The target is a DUF5640 domain-containing protein from an unclassified Oribacterium.

Target sequence: MEDLEGLWSIDEITSYRFKKNGTGALVLPEHSYSFTYTLEEDILEMDFEKEKLRDSTFKVSVVDGVMNLQCLDEFFENEFVLEKSED

Starting minibinder: SRRERRERFREHADEFEIYEAAVEERFEEFMDIIKNPELSKEEKRAKIKAAQREALREKGVTDEEAIEALVDFAASPGGRILFGQLYKPAQ

In silico complex, binder last:
């Protein structure tokens, strides 16, 4: 079972935050988009509070401070690589 | 620097909110470009950027630095997640 807790940088501006209580957010400097999430084995599902944002399903792995999210939805990007943030 | 990029982006928070609204309104236009098999990857990027600039200008954004910062963000991994994966089409 992967430990997702923490802040994971997508790039210089954008990060995912995961909390142990099943909540998190997509975080930008002046903006955030809160979600609840579940993790069953390596399947991560995120349910965003903002109505106009889609729910997301990923296959997740974490190795040496690097999180890999493989998108199980079909639309655009197959994969994102995130690094554990020290901030 | 990484801090400089974050701070530069923070300076355009109002324009970011305008951009969000524009994405919601123009989602079908962006999808038509992205899914067009007759366009190369480079052509798709150029057309998307042009549409993004037009959308911001139509909303009254006149600061060219803000426009370019937002267009650059939209092409970044974070922008692709937020605007490319998460936003739904307008109803």
């Amino acid at each position: 079972m992967e430990d997702l807790e923490g802040l994971w940088s997508i790039d210089e501006i954008t990060s995912y935050r995961f909390k142990k209580n099943g909540t998190g957010a997509l975080v930008l400097p002046e903006h955030s988009y809160s979600f609840t999430y579940t993790l069953e084995e390596d399947i991560l599902e995120m349910d965003f509070e903002k109505e106009k944002l889609r729910d997301s399903t990923f296959k997740v792995s974490v190795v040496d401070g690097v999180m890999n999210l493989q998108c199980l939805d079909e639309f655009f990007e197959n994969e994102f690589v995130l690094e554990k943030s020290e901030d | 620097s990484r801090r400089e990029r974050r701070e530069r982006f923070r300076e355009h928070a109002d324009e970011f909110e305008i951009y969000e609204a524009a994405v919601e309104e123009r989602f079908e236009e962006f999808m038509d470009i992205i899914k067009n098999p007759e366009l190369s990857k480079e052509e798709k990027r150029a057309k998307i950027k042009a549409a993004q600039r037009e959308a911001l200008r139509e909303k009254g954004v006149t600061d060219e630095e803000a426009i370019e910062a937002l267009v650059d963000f939209a092409a970044s991994p974070g922008g692709r997640i937020l605007f490319g994966q998460l936003y739904k089409p307008a109803q």

All structures and binding effects here come from computation rather than measurement.

## Variant 1

Q: In the binder, Phe16 rests on target Leu28 and His31, Arg80 forms a salt bridge with target Glu77, and Gly84 grazes target Phe76. What follows from Phe16 to Ala, Arg80 to Gln and Gly84 to Pro?

A: Predicted binding is greatly reduced, with no reliable bound structure. Losing a ring, losing a charge or putting proline in a helix could each contribute. The starting design remains the parent.

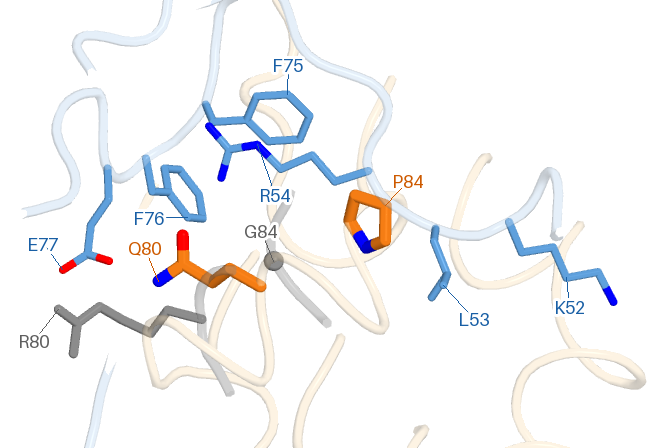
Arg80 to Gln and Gly84 to Pro near target Arg54, Phe76 and Glu77, with old side chains gray, new ones orange and target residues blue. Dashes in these pictures mark polar contacts in a single prediction; the text counts only contacts that most of the models share.

## Variant 2

Q: Arg10 pairs with target Glu30, Ile81 touches target Ile10, Tyr16 and Phe80, and Leu82 meets target Leu26 and Tyr33. How do Arg10 to His, Ile81 to Thr and Leu82 to Gln fare?

A: They are predicted to weaken binding sharply, leaving the arrangement uncertain. Polar groups probably suit this hydrophobic patch poorly, though His10 may share the blame.

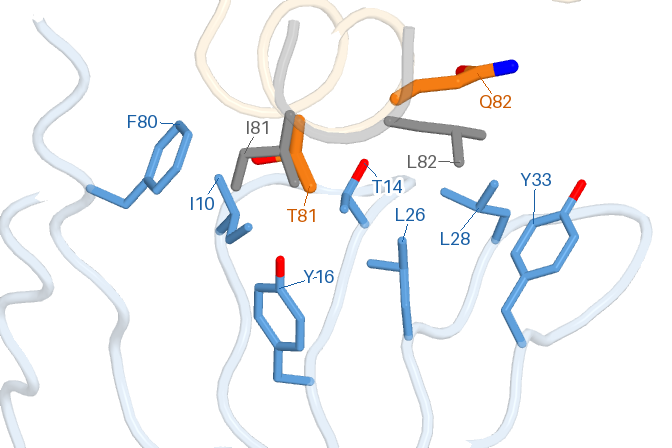
Ile81 to Thr and Leu82 to Gln near target Tyr16, Leu26, Tyr33 and Phe80.

## Variant 3

Q: Ala13 lies against target Glu30, and Gly84 skims target Phe76. What do Ala13 to Ser and Gly84 to Lys do?

A: Predicted binding is improved, making this the parent. Ser13 adds a backbone hydrogen bond to target His31. Lys84 reaches target Phe58 and Cys71, forms a salt bridge with Asp73 and makes a backbone hydrogen bond to Arg54. These gains plausibly outweigh the nearby positive charge of Arg54.

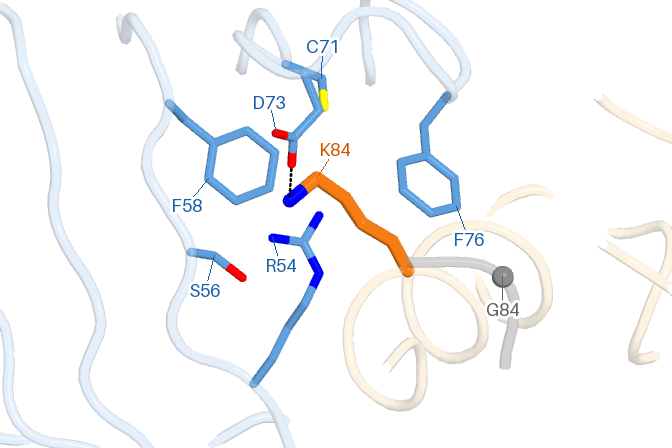
Gly84 to Lys beside target Arg54, Phe58, Cys71 and Asp73.

## Variant 4

Q: Gly78 makes a backbone hydrogen bond to target Asp11, Arg80 pairs with target Glu77, and Leu82 touches target Tyr33. What about Gly78 to Ala, Arg80 to Lys and Leu82 to Ala?

A: Predicted binding falls steeply, and no dependable complex emerges. Ala78 may crowd a close approach, or Ala82 may leave a gap.

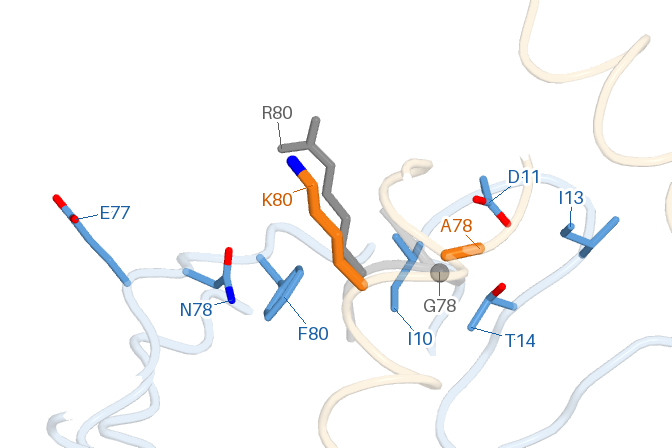
Gly78 to Ala and Arg80 to Lys near target Asp11 and Glu77.

## Variant 5

Q: Arg2 touches target Glu12, and Met31 touches target Phe75. Do Arg2 to His and Met31 to Leu matter?

A: Predicted binding is essentially unchanged, so the parent stays. Neither new residue holds a consistent contact, suggesting that both positions are peripheral.

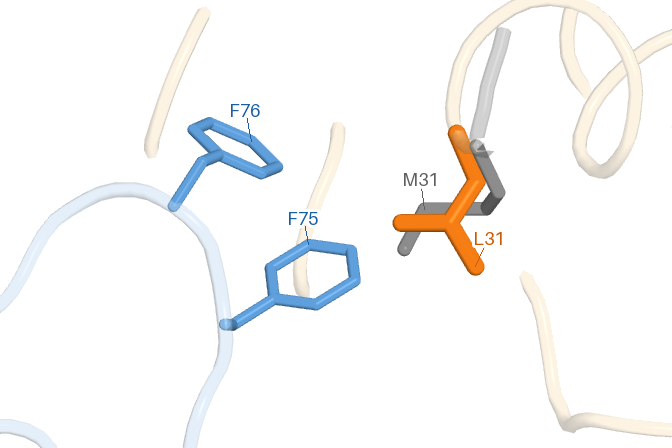
Met31 to Leu near target Phe75 and Phe76.

## Variant 6

Q: Arg5 pairs with target Glu12, Pro77 brushes target Ile10, Asp11 and Phe80, and Phe83 meets target Phe76. What comes of Arg5 to Lys, Pro77 to Arg and Phe83 to Leu?

A: Predicted binding stays about level, and the parent is kept. Lys5 preserves the salt bridge, Arg77 remains marginal and Leu83 shifts to target Phe75, apparently an even trade.

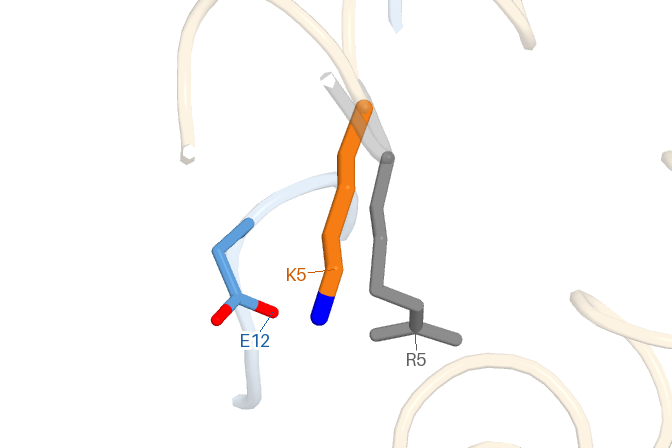
Arg5 to Lys beside target Glu12.

## Variant 7

Q: Phe9 covers target Ile13, Leu28 and Pro29, while Arg5 pairs with target Glu12 and Pro77 makes only glancing contacts. How do Arg5 to Met, Phe9 to Tyr and Pro77 to Asn compare?

A: They are predicted to weaken binding. Met5 gains target Ile13 but loses the salt bridge, and Tyr9 loses target Leu28. Asn77's new hydrogen bond to target Asp11 apparently cannot compensate.

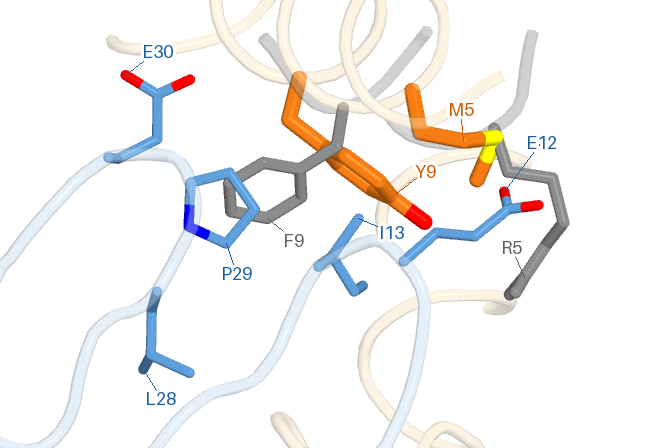
Phe9 to Tyr and Arg5 to Met near target Glu12, Ile13, Leu28 and Pro29.

## Variant 8

Q: Phe9 covers target Ile13, Leu28 and Pro29, Ile81 meets target Ile10, Tyr16 and Phe80, and Tyr87 grazes target Arg54. What is the effect of Phe9 to Leu, Ile81 to Leu and Tyr87 to Phe?

A: Predicted binding is reduced. Phe87 gains a backbone hydrogen bond to target Arg54, but Leu9 only skims target Ile13, and Leu81 loses target Ile10. Shape seems to matter alongside hydrophobicity.

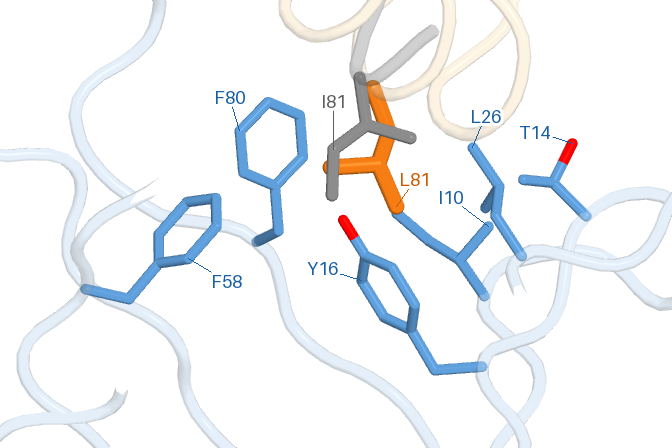
Ile81 to Leu among target Ile10, Tyr16 and Phe80.

## Variant 9

Q: Phe73 rests on target Ile13 and Leu28, Gln85 hydrogen-bonds to target Tyr16 and Ser56, and Tyr87 brushes target Arg54. What happens with Phe73 to Trp, Gln85 to Met and Tyr87 to Asp?

A: The trio is predicted to strengthen binding and becomes the parent. Trp73 keeps its packing and adds a hydrogen bond to target Thr14. Met85 settles among target Leu26, Tyr33, Phe48 and Leu53, hydrophobic surroundings that likely suit it. Asp87 forms a salt bridge with target Arg54. Any of the three could help.

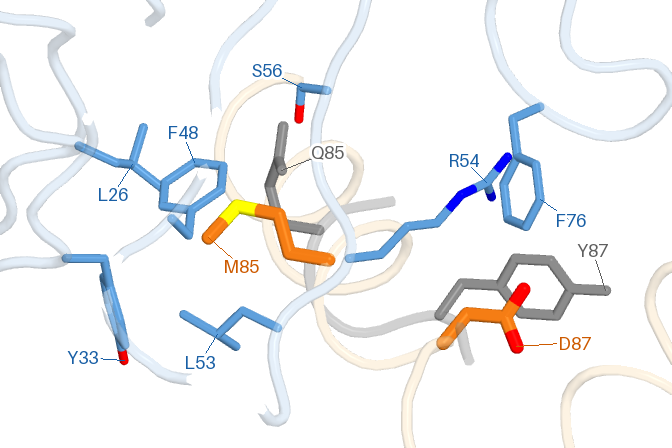
Gln85 to Met and Tyr87 to Asp near target Leu26, Tyr33, Phe48 and Arg54.

## Variant 10

Q: Arg80 pairs with target Glu77, Leu82 touches target Tyr33, and Phe83 touches target Phe76. Where do Arg80 to Met, Leu82 to Gln and Phe83 to Tyr lead?

A: Predicted binding is much reduced. Met80 trades the salt bridge for packing on target Phe80, and Tyr83 hardly reaches target Phe76. Gln82 hydrogen-bonds to target Tyr33, but placing its amide against target Leu26 may be costly.

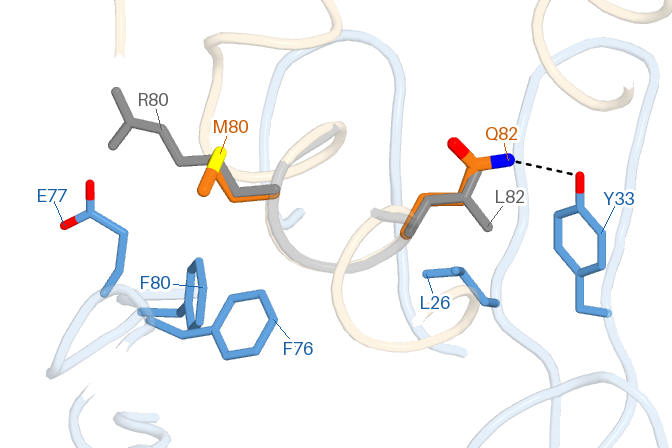
Arg80 to Met and Leu82 to Gln near target Leu26, Tyr33, Glu77 and Phe80.

## Variant 11

Q: Arg6 hydrogen-bonds to the backbone of target Ile13, while Val71 has no lasting target contact. What do Arg6 to Lys and Val71 to Ala bring?

A: They are predicted to weaken binding. Lys6 exchanges the hydrogen bond for contact with target Pro29. Ala71 stays off the interface but might loosen the binder's fold, so the cause is unresolved.

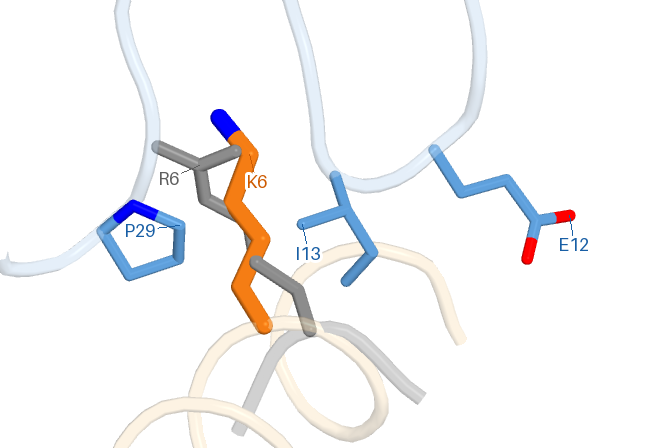
Arg6 to Lys near target Ile13 and Pro29.

## Variant 12

Q: Neither Val23 nor Gln52 consistently touches the target. How does the binder respond to Val23 to Asp and Gln52 to Leu?

A: Predicted binding drops sharply. Both positions remain off the interface, and Pro77's lost contact with target Phe80 explains little. Asp23 may disturb packing between the binder's helices.

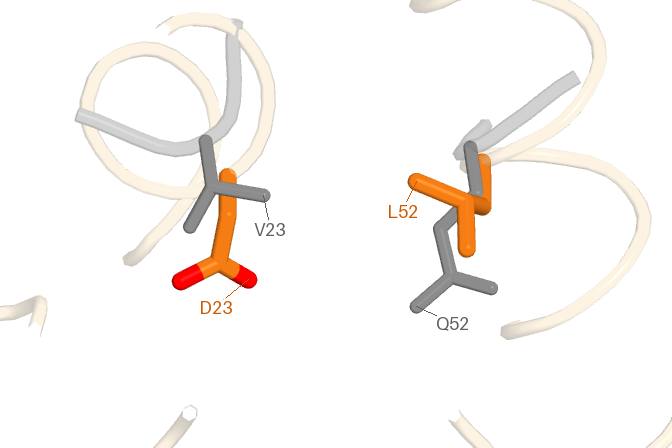
Val23 to Asp and Gln52 to Leu, with no target residue close enough to show.

## Variant 13

Q: Glu20 hydrogen-bonds to target Tyr33, Pro77 lies on target Phe80, and Asp87 pairs with target Arg54. What results from Glu20 to Ser, Pro77 to Val and Asp87 to Tyr?

A: Predicted binding is greatly reduced, with no trustworthy placement of the binder. Removing two acidic partners at once is a plausible cause.

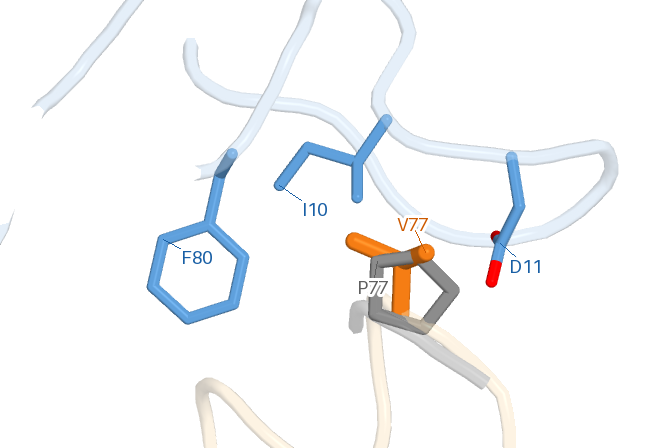
Pro77 to Val near target Ile10, Asp11 and Phe80.

## Variant 14

Q: Phe9 covers target Ile13, Leu28 and Pro29, Phe83 meets target Phe76, and Lys84 pairs with target Asp73. What about Phe9 to Tyr, Phe83 to Leu and Lys84 to Gln?

A: They are predicted to weaken binding considerably. Tyr9 keeps its contacts, Leu83 disengages, and Gln84 swaps the salt bridge for a hydrogen bond to target Asn78. Leu83 was tolerated in variant 6, so suspicion falls more on Tyr9 and Gln84.

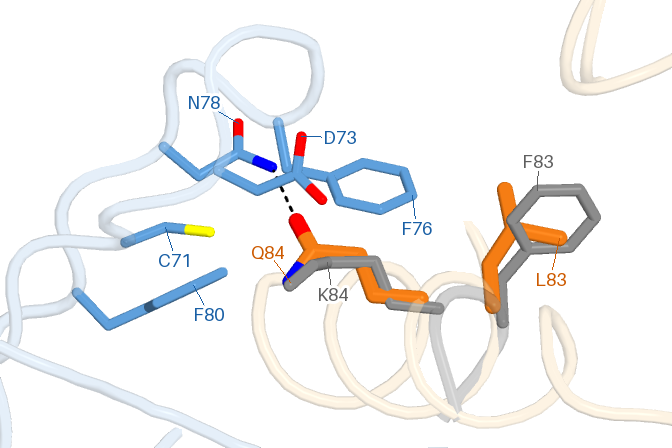
Lys84 to Gln and Phe83 to Leu near target Asp73, Phe76 and Asn78.

## Variant 15

Q: Arg5 now only grazes target Glu12 and Ile13, Arg6 hydrogen-bonds to the target's Ile13 backbone, and Ala69 has no steady contact. How do Arg5 to Ile, Arg6 to Lys and Ala69 to Phe fare?

A: Predicted binding is improved, giving a new parent. Ile5 and Phe69 both press against target Ile13, and Lys6 meets target Pro29. Since Lys6 also appeared in variant 11, which did worse, added hydrophobic cover on Ile13 is the likelier benefit.

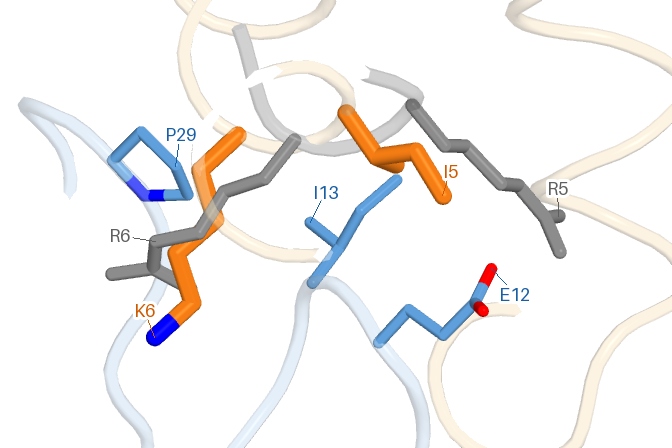
Arg6 to Lys and Arg5 to Ile near target Glu12, Ile13 and Pro29.

## Variant 16

Q: Arg2 touches target Glu12, Phe9 covers target Ile13, Leu28 and Pro29, and Lys84 lies on target Cys71 and Phe76. What follows from Arg2 to Trp, Phe9 to Trp and Lys84 to Gln?

A: Predicted binding is far weaker. Trp2 retains its contact, Trp9 adds a hydrogen bond to the target's Pro29 backbone, and Gln84 loses target Cys71. Phe69 leaves target Ile13 and Trp73 loses its hydrogen bond, perhaps through crowding by Trp9.

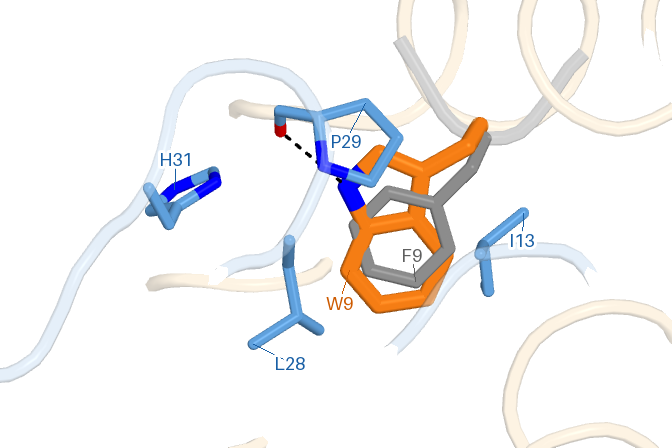
Phe9 to Trp beside target Ile13, Leu28 and Pro29.

## Variant 17

Q: Arg10 pairs with target Glu30, Phe16 rests on target Leu28 and His31, and Lys88 runs along target Lys52, Leu53 and Arg54. What do Arg10 to His, Phe16 to Met and Lys88 to His do?

A: They are predicted to weaken binding greatly. His10 replaces the salt bridge with a hydrogen bond, Met16 only brushes target His31, and His88 keeps just target Lys52. The combined loss of contact probably explains the decline.

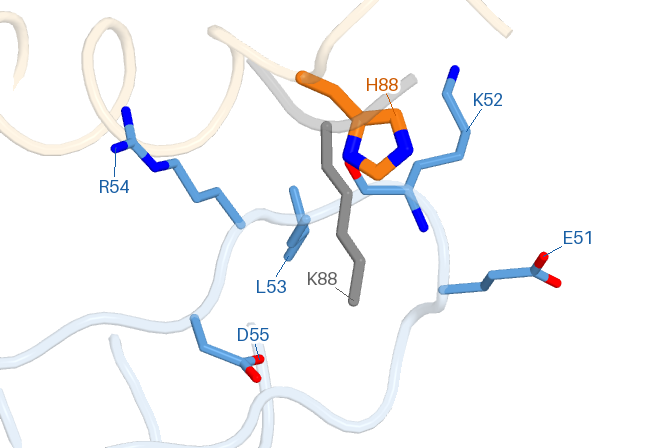
Lys88 to His near target Lys52, Leu53 and Arg54.

## What this target wants

Variant 15 is the best design, carrying the replacements from variants 3, 9 and 15. Its modelled interface is confident, and its predicted binding is far stronger than the starting design's.

Final sequence: SRREIKERFREHSDEFEIYEAAVEERFEEFMDIIKNPELSKEEKRAKIKAAQREALREKGVTDEEAIEFLVDWAASPGGRILFKMLDKPAQ

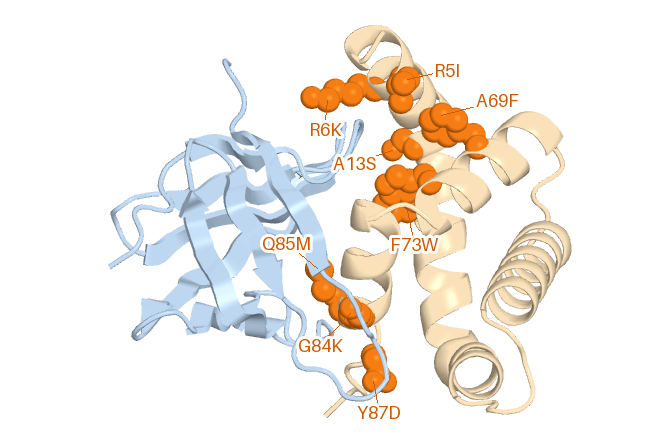
The final complex, with the target pale blue, the binder pale orange and side chains that differ from the start as orange spheres.

Because replacements came in groups, individual preferences are inferred. The predictions favor hydrophobic cover around target Ile13 and Leu28, supplied by the binder's Ile5, Phe9, Phe16, Phe69 and Trp73. They also favor nonpolar Ile81, Leu82 and Met85 against the target patch containing Tyr16, Leu26, Tyr33 and Phe48, with compact Gly78 beside target Asp11 and long Lys84 reaching target Cys71.

Around these patches, the favored polar pairs are Arg10 with target Glu30, Glu20 with target Tyr33 and Asp87 with target Arg54. Arg80 is worth retaining, as every variant replacing it did far worse.

The predictions argue against resizing Phe9, shrinking Phe16, making positions 81 or 82 polar, and putting glutamine at 84. They also discourage assuming that positions off the interface, such as the binder's Val23 and Gln52, can be changed freely.